User: A methionine in one helix of this target, a bacterial carrier domain-containing protein, meets several side chains of an antibody Fv.

The target is: MKEKIVAIIREMAAEYGWSVVSDFSDDTVLLESGLDSLGFAILVARLEEELQYDPFSMMDEPVYPRTLGEFVAVYERYAS

The starting Fv is: VH: EVQLVQSGAEVKKPGASVKVSCKASGFNILNLRIHWVRQRPGQGLEWIGWILGRLGKTMFDPKFQGKARITVDASISTAYLELSRLRSDDTAVYYCSRGDRTYWGQGTLVTVSS VL: AVVMTQTPLSLPVTLGQPASISCKSSQSLLNPNGITYLNWFQQRPGQSPKRLIYLVLVRASGVPDRFSGSGSGTDFTLKISRVEAEDLGVYYCWQRLGNDYTFGQGTKLEIK

Predicted complex (target, then binder):
């Protein structure tokens, strides 16, 4: 899961010309990695298309993660 | 390929009910919201509601509360819209769409006439 | 409930010229997460709606670059830089604020 998410971030960075951090770790804060709020929203939309599910819609109260590790954990929790 | 395929056209009398189907392929129908939208002749799009089958949760526009029912049968990968107490102004094309709204069904014409 | 108001409702155009469609919401569409879920849809005659723009300004896959979206808060715009014959039809904005989903009335793009 983590590798797929990081690959998509790098694809988006190349596609949109964004400068992102060279290394992604579980402690990487997504909104400090070169993604802004719009970039984060595009990432979530892209992942819905690629993965065919949206874990945030499955939450009773959606909480958007701060770090890459937390973000990966959300997708892993709701993976079929 | 992701597809949403709807049931055929229906002709109903006022006071009857109708149940429109939307068969999903290429994804797990429980894992994404399925929206229902209608379009009356010569008019714009109206959102009816959605279902999230994984949670058994529905939401409706207040105009359709108590008139529309949305269900899903995961065993046949199909969502349903049921409208009760039909009136002539319920004559419309009814669409299903997936939560990302990239994929739409082909539409189902429901005609309500005396 | 959020009300979406589109202007104009009918937009006669000459092919090759630009077009601009406005969508205004009755309240800010900025969600608590800092994201604005404002979409633009195209519906050609006799067809299902097609998503053009999402997240205010992001073109959906396969949408030509002559389409662009902009705006924030309550005011949003769809622009077509050079109208082609295939662009004729009706354009809708659609918003999501929490669980509230609302269409604009639609704007019919038609030949002068």
């Amino acid at each position: 899961m983590k590798e797929k998410i990081v690959a998509i971030i790098r694809e988006m960075a190349a596609e949109y010309g964004w400068s992102v951090v060279s290394d992604f770790s579980d402690d990487t804060v997504l909104l400090e990695s070169g993604l802004d709020s719009l970039g984060f929203a595009i990432l979530v939309a892209r992942l819905e298309e690629e993965l065919q599910y949206d874990p945030f819609s499955m939450m009773d109260e959606p909480v958007y993660p701060r770090t890459l590790g937390e973000f990966v954990a959300v997708y892993e929790r709701y993976a079929s | 390929e992701v597809q949403l395929v709807q049931s055929g056209a229906e002709v109903k009398k006022p006071g009857a009910s109708v149940k429109v189907s939307c068969k999903a392929s290429g994804f797990n129908i429980l894992n994404l919201r399925i929206h229902w939208v209608r379009q009356r002749p010569g008019q714009g799009l109206e959102w009816i509601g959605w279902i999230l089958g994984r949670l058994g949760k529905t939401m409706f526009d207040p105009k359709f509360q108590g008139k529309a029912r949305i269900t899903v049968d995961a065993s046949i990968s199909t969502a349903y819209l049921e409208l009760s107490r039909l009136r002539s102004d319920d004559t419309a094309v009814y669409y299903c769409s997936r939560g990302d709204r990239t994929y739409w069904g082909q539409g189902t014409l429901v005609t309500v006439s005396s | 409930a959020v009300v979406m108001t589109q202007t104009p409702l009918s937009l006669p155009v000459t092919l090759g010229q630009p077009a601009s469609i406005s969508c205004k919401s009755s309240q800010s569409l900025l969600n608590p997460n800092g994201i604005t879920y404002l979409n633009w849809f195209q519906q050609r005659p006799g067809q299902s709606p097609k998503r053009l723009i999402y997240l205010v300004l992001v073109r959906a896959s396969g949408v030509p670059d002559r389409f662009s979206g902009s705006g924030s808060g309550t005011d949003f715009t769809l622009k077509i830089s050079r109208v082609e014959a295939e662009d004729l039809g009706v354009y809708y904005c659609w918003q999501r604020l929490g669980n509230d989903y609302t269409f604009g009335q639609g704007t019919k793009l038609e030949i002068k």

How do they fit together?

Advisor: All structures and binding effects here are computed, not measured. Numbering runs sequentially along each chain. Heavy-chain N31, L52 and L55 surround that methionine, target M58, while other heavy-chain residues reach target E48 through D54. The light chain covers target L38, A41, I42, A45 and Y64.

User: Does the heavy-chain L52E and R98F mutant hold the target as well as the start?

Advisor: No, it is predicted to hold far less well. L52 in CDR-H2 lies against target M58, and R98 in CDR-H3 hydrogen-bonds to target Q52. The mutant has no reliable placement. Putting a charge beside methionine or losing the hydrogen bond could each be responsible.

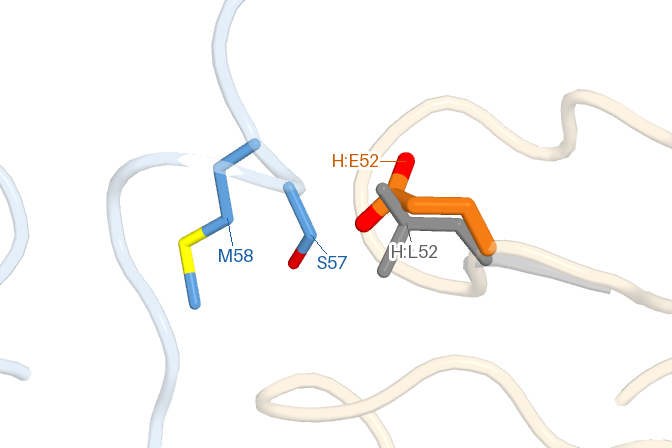
Heavy-chain L52E overlaid on the parent's pose near target S57 and M58, with the old side chain gray, the new one orange and the target blue. Only one of the repeated predictions is pictured each time, with dashes for its possible hydrogen bonds; the text follows the consensus of the predictions, so the two can differ.

User: How does the heavy-chain N31I and L32I mutant compare with the start?

Advisor: It binds far worse, by prediction. In CDR-H1, N31 touches target Y53 and M58, and L32 touches target E48, Q52, Y53 and D54. The mutant's position is uncertain. Isoleucine branches near the backbone and may crowd this loop, though the pair cannot show where.

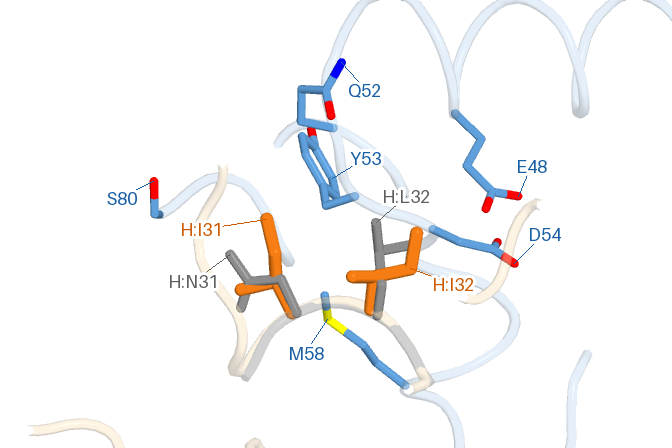
Heavy-chain N31I and L32I overlaid on the parent's pose near target E48, Q52, Y53 and M58.

User: Heavy-chain G26S with D100R: stronger binder, weaker binder or no change?

Advisor: A stronger predicted binder, so this becomes the parent sequence. D100 in CDR-H3 holds a negative charge near target E48. Arginine keeps the backbone hydrogen bond to E48, adds a salt bridge with it and reaches target A45. Position 26 in CDR-H1 only grazes target Q52 either way. Relieving the repulsion is the likelier cause, but neither mutation is isolated.

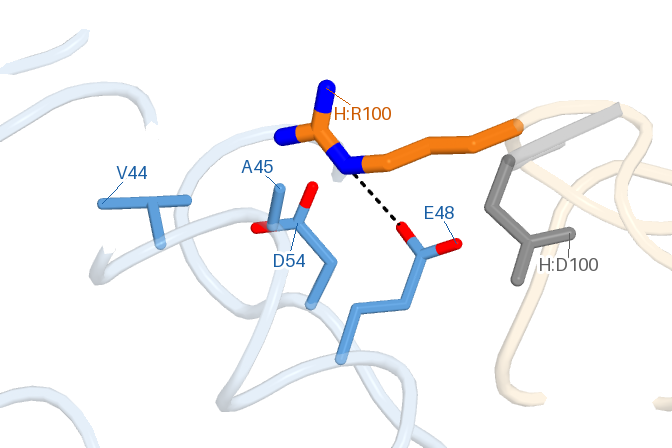
Heavy-chain D100R beside target A45 and E48.

User: Does heavy-chain L32G grip as well as this parent sequence?

Advisor: No, the modelled grip is much poorer. Leucine rests against target E48, Q52 and Y53, whereas glycine yields no dependable pose. It probably leaves a gap and loosens the loop.

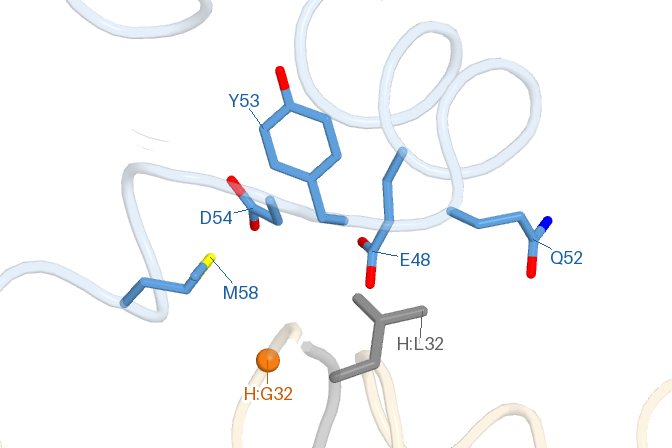
Heavy-chain L32G beside target E48, Q52 and Y53.

User: Are heavy-chain S26T and L32W better or worse for binding?

Advisor: Much worse, as computed. S26 only brushes target Q52, while L32 nestles among target E48, Q52 and Y53. The mutant finds no clear fit. Tryptophan may be too bulky, though threonine could contribute.

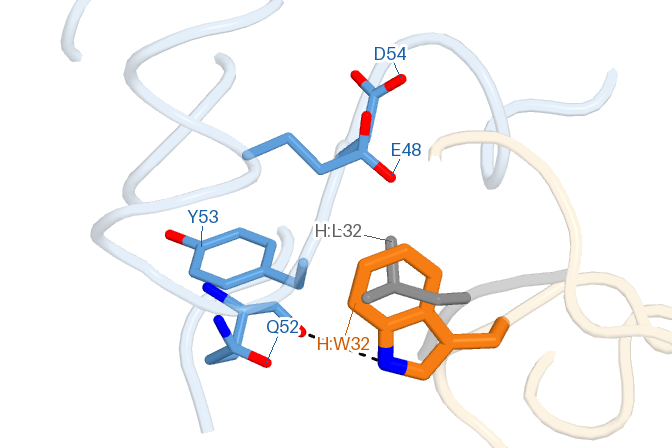
Heavy-chain L32W beside target E48, Q52 and Y53.

User: How would you classify heavy-chain F27R with L32P?

Advisor: As a far weaker predicted binder. F27 in CDR-H1 lies against target Q52, which L32 also touches, and the mutant cannot be placed with confidence. Losing the ring or constraining the backbone with proline could each disrupt that packing.

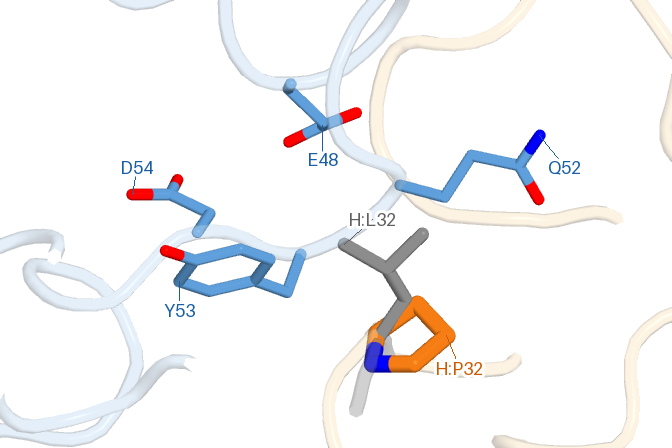
Heavy-chain L32P overlaid on the parent's pose near target E48, Q52 and Y53.

User: Does heavy-chain F27Y hold on as well as the parent sequence?

Advisor: No, it is expected to hold less well. Tyrosine still meets target Q52. Elsewhere, heavy-chain Y103 gains a hydrogen bond to target E49, and light-chain L57 picks up contact with target L38. These contacts do not explain the decline.

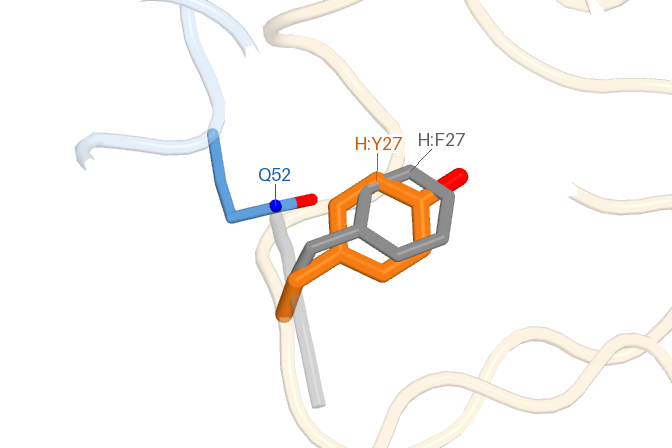
Heavy-chain F27Y beside target Q52.

User: Is light-chain L55M better or worse?

Advisor: Predicted binding is far worse. This CDR-L2 leucine covers target L38, A41 and I42, and methionine gives no trustworthy pose. Both are hydrophobic, so the patch seems to prefer leucine's branched shape to a longer, more flexible chain.

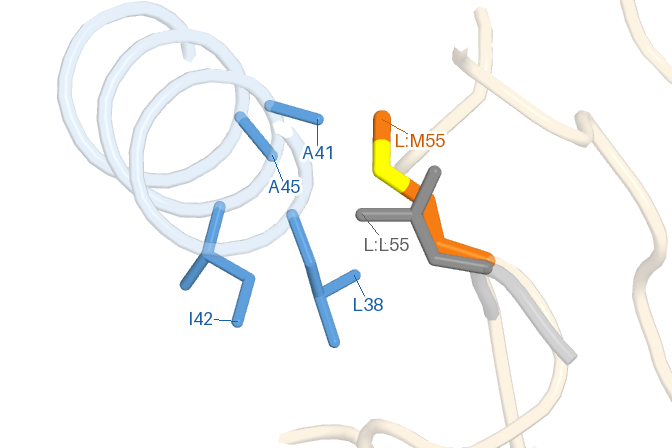
Light-chain L55M overlaid on the parent's pose near target L38, A41 and I42.

User: Stronger, weaker or unchanged with heavy-chain N31E?

Advisor: Much weaker in the prediction. Asparagine fits against target Y53 and M58, but the mutant's placement is unreliable. Glutamate's length or charge may suit those largely nonpolar neighbors poorly.

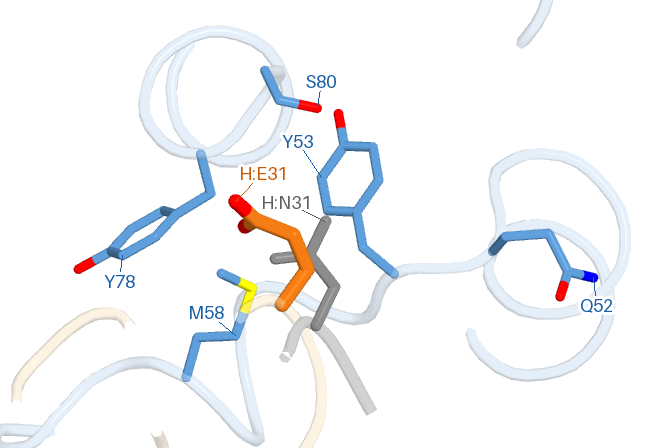
Heavy-chain N31E beside target Y53 and M58.

User: Does heavy-chain N31I alone preserve the hold?

Advisor: No, the predicted hold is far weaker, even with L32 intact. No convincing arrangement replaces asparagine's contacts with target Y53 and M58. Since charged and hydrophobic replacements both fare badly, asparagine's compact, neutral amide probably matters.

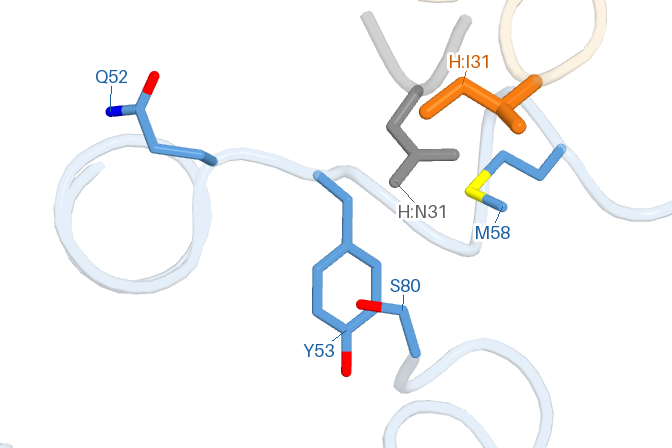
Heavy-chain N31I beside target Y53 and M58.

User: Does heavy-chain L32Q improve or worsen binding?

Advisor: It greatly worsens modelled binding. Leucine's seat against target E48, Q52 and Y53 gives way to an uncertain pose. Glutamine is similar in size but polar, which, together with glycine's result, suggests that this spot needs nonpolar bulk.

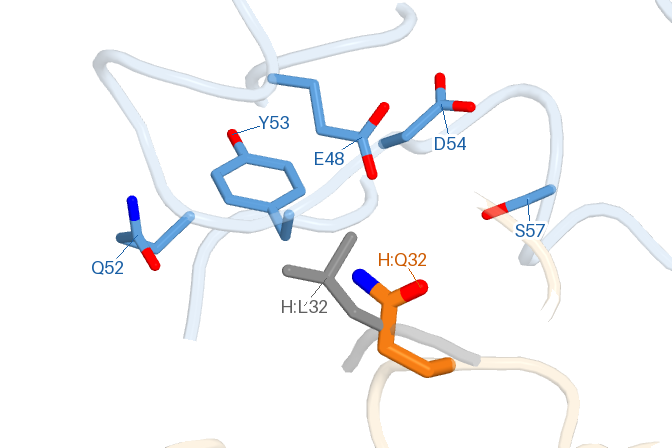
Heavy-chain L32Q beside target E48, Q52 and Y53.

User: Where does heavy-chain S26G with light-chain L30A fall?

Advisor: Among the weaker predicted binders. Returning to glycine removes a faint touch on target Q52, and position 30 in CDR-L1 has no consistent target contact before or after. The contacts explain little, and either mutation might alter loop shape.

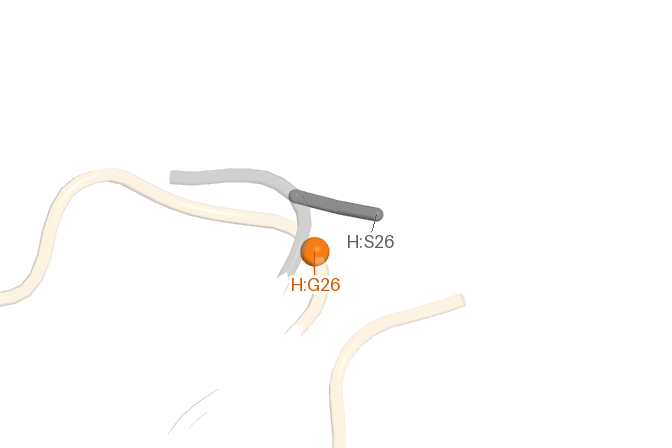
Heavy-chain S26G, with no target residue near enough to draw.

User: Does heavy-chain R100Y hold the target equally well?

Advisor: No, far less well, as predicted. Arginine lies along target A45 and forms a salt bridge and backbone hydrogen bond with target E48. Tyrosine gives no settled pose. It cannot supply the charge, and its rigid ring may also fit badly.

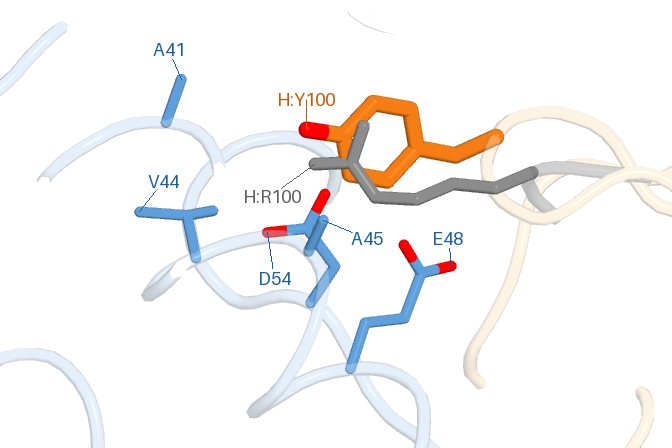
Heavy-chain R100Y beside target A45 and E48.

User: Is heavy-chain L55V better or worse than the parent sequence?

Advisor: Better, by prediction, and it becomes the parent sequence. Leucine and valine at this CDR-H2 position both touch target M58, so the contacts do not account for the gain. The shorter side chain may simply fit more comfortably.

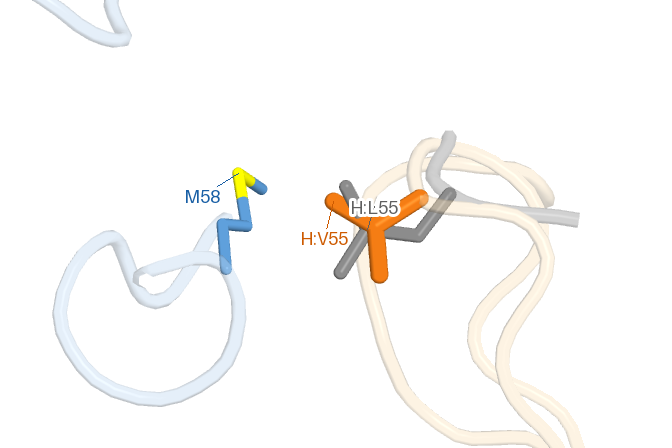
Heavy-chain L55V beside target M58.

User: Stronger, weaker or no change for heavy-chain S26L with R100I?

Advisor: Far weaker computed binding. In the parent sequence, S26 now makes a backbone hydrogen bond to target Q52, and R100 pairs with target E48. The mutant has no credible placement. Losing the salt bridge is a plausible cause, but leucine could also disturb CDR-H1.

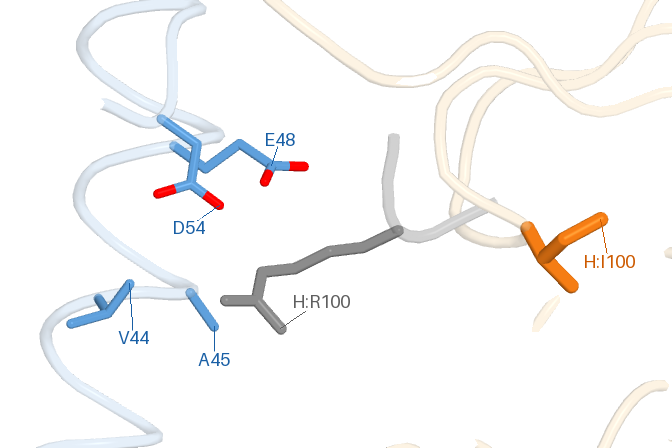
Heavy-chain R100I overlaid on the parent's pose near target A45 and E48.

User: With heavy-chain R101A and light-chain L57E, does the Fv hold on as well?

Advisor: Yes, and it is predicted to hold better, so both carry forward. Position 101 in CDR-H3 makes no lasting target contact either way, and position 57 in CDR-L2 touches target L38 as leucine or glutamate. Heavy-chain T102 gains a hydrogen bond to target E49, perhaps because its loop resettles. Neither mutation can take the credit alone.

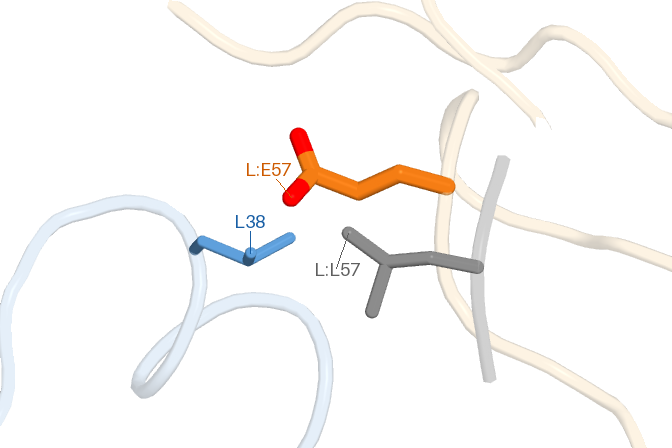
Light-chain L57E beside target L38.

User: Which design comes out best?

Advisor: That last mutant, with heavy-chain G26S, L55V, D100R and R101A and light-chain L57E. Its interface is modelled confidently, and its predicted binding is far better than the start's.

Its sequence is: VH: EVQLVQSGAEVKKPGASVKVSCKASSFNILNLRIHWVRQRPGQGLEWIGWILGRVGKTMFDPKFQGKARITVDASISTAYLELSRLRSDDTAVYYCSRGRATYWGQGTLVTVSS VL: AVVMTQTPLSLPVTLGQPASISCKSSQSLLNPNGITYLNWFQQRPGQSPKRLIYLVEVRASGVPDRFSGSGSGTDFTLKISRVEAEDLGVYYCWQRLGNDYTFGQGTKLEIK

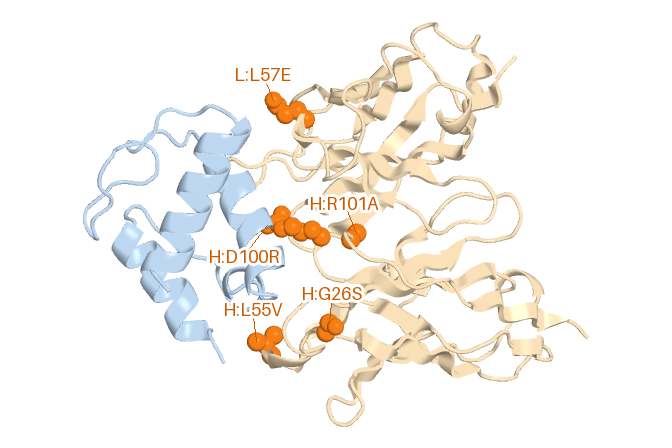
The final complex, with the target pale blue, the binder pale orange and side chains that differ from the start as orange spheres.

User: What does this target want from a binder?

Advisor: The predictions favor positive charge facing its acidic pair: heavy-chain R100 forms a salt bridge with target E48, and heavy-chain R98 with target E49, which heavy-chain T102 also hydrogen-bonds. Around target Q52 and Y53, they favor heavy-chain F27, a compact amide at 31 and leucine at 32. Target M58 takes nonpolar contact from heavy-chain L52 and V55, with heavy-chain R54 alongside reaching the backbone of target Y78. The hydrophobic patch of target L38, A41 and I42 suits light-chain L55.

On the heavy chain, they argue against tyrosine at 27 or 100, glutamate or isoleucine at 31, and glycine or glutamine at 32. On the light chain, they argue against methionine at 55, despite its similar chemistry.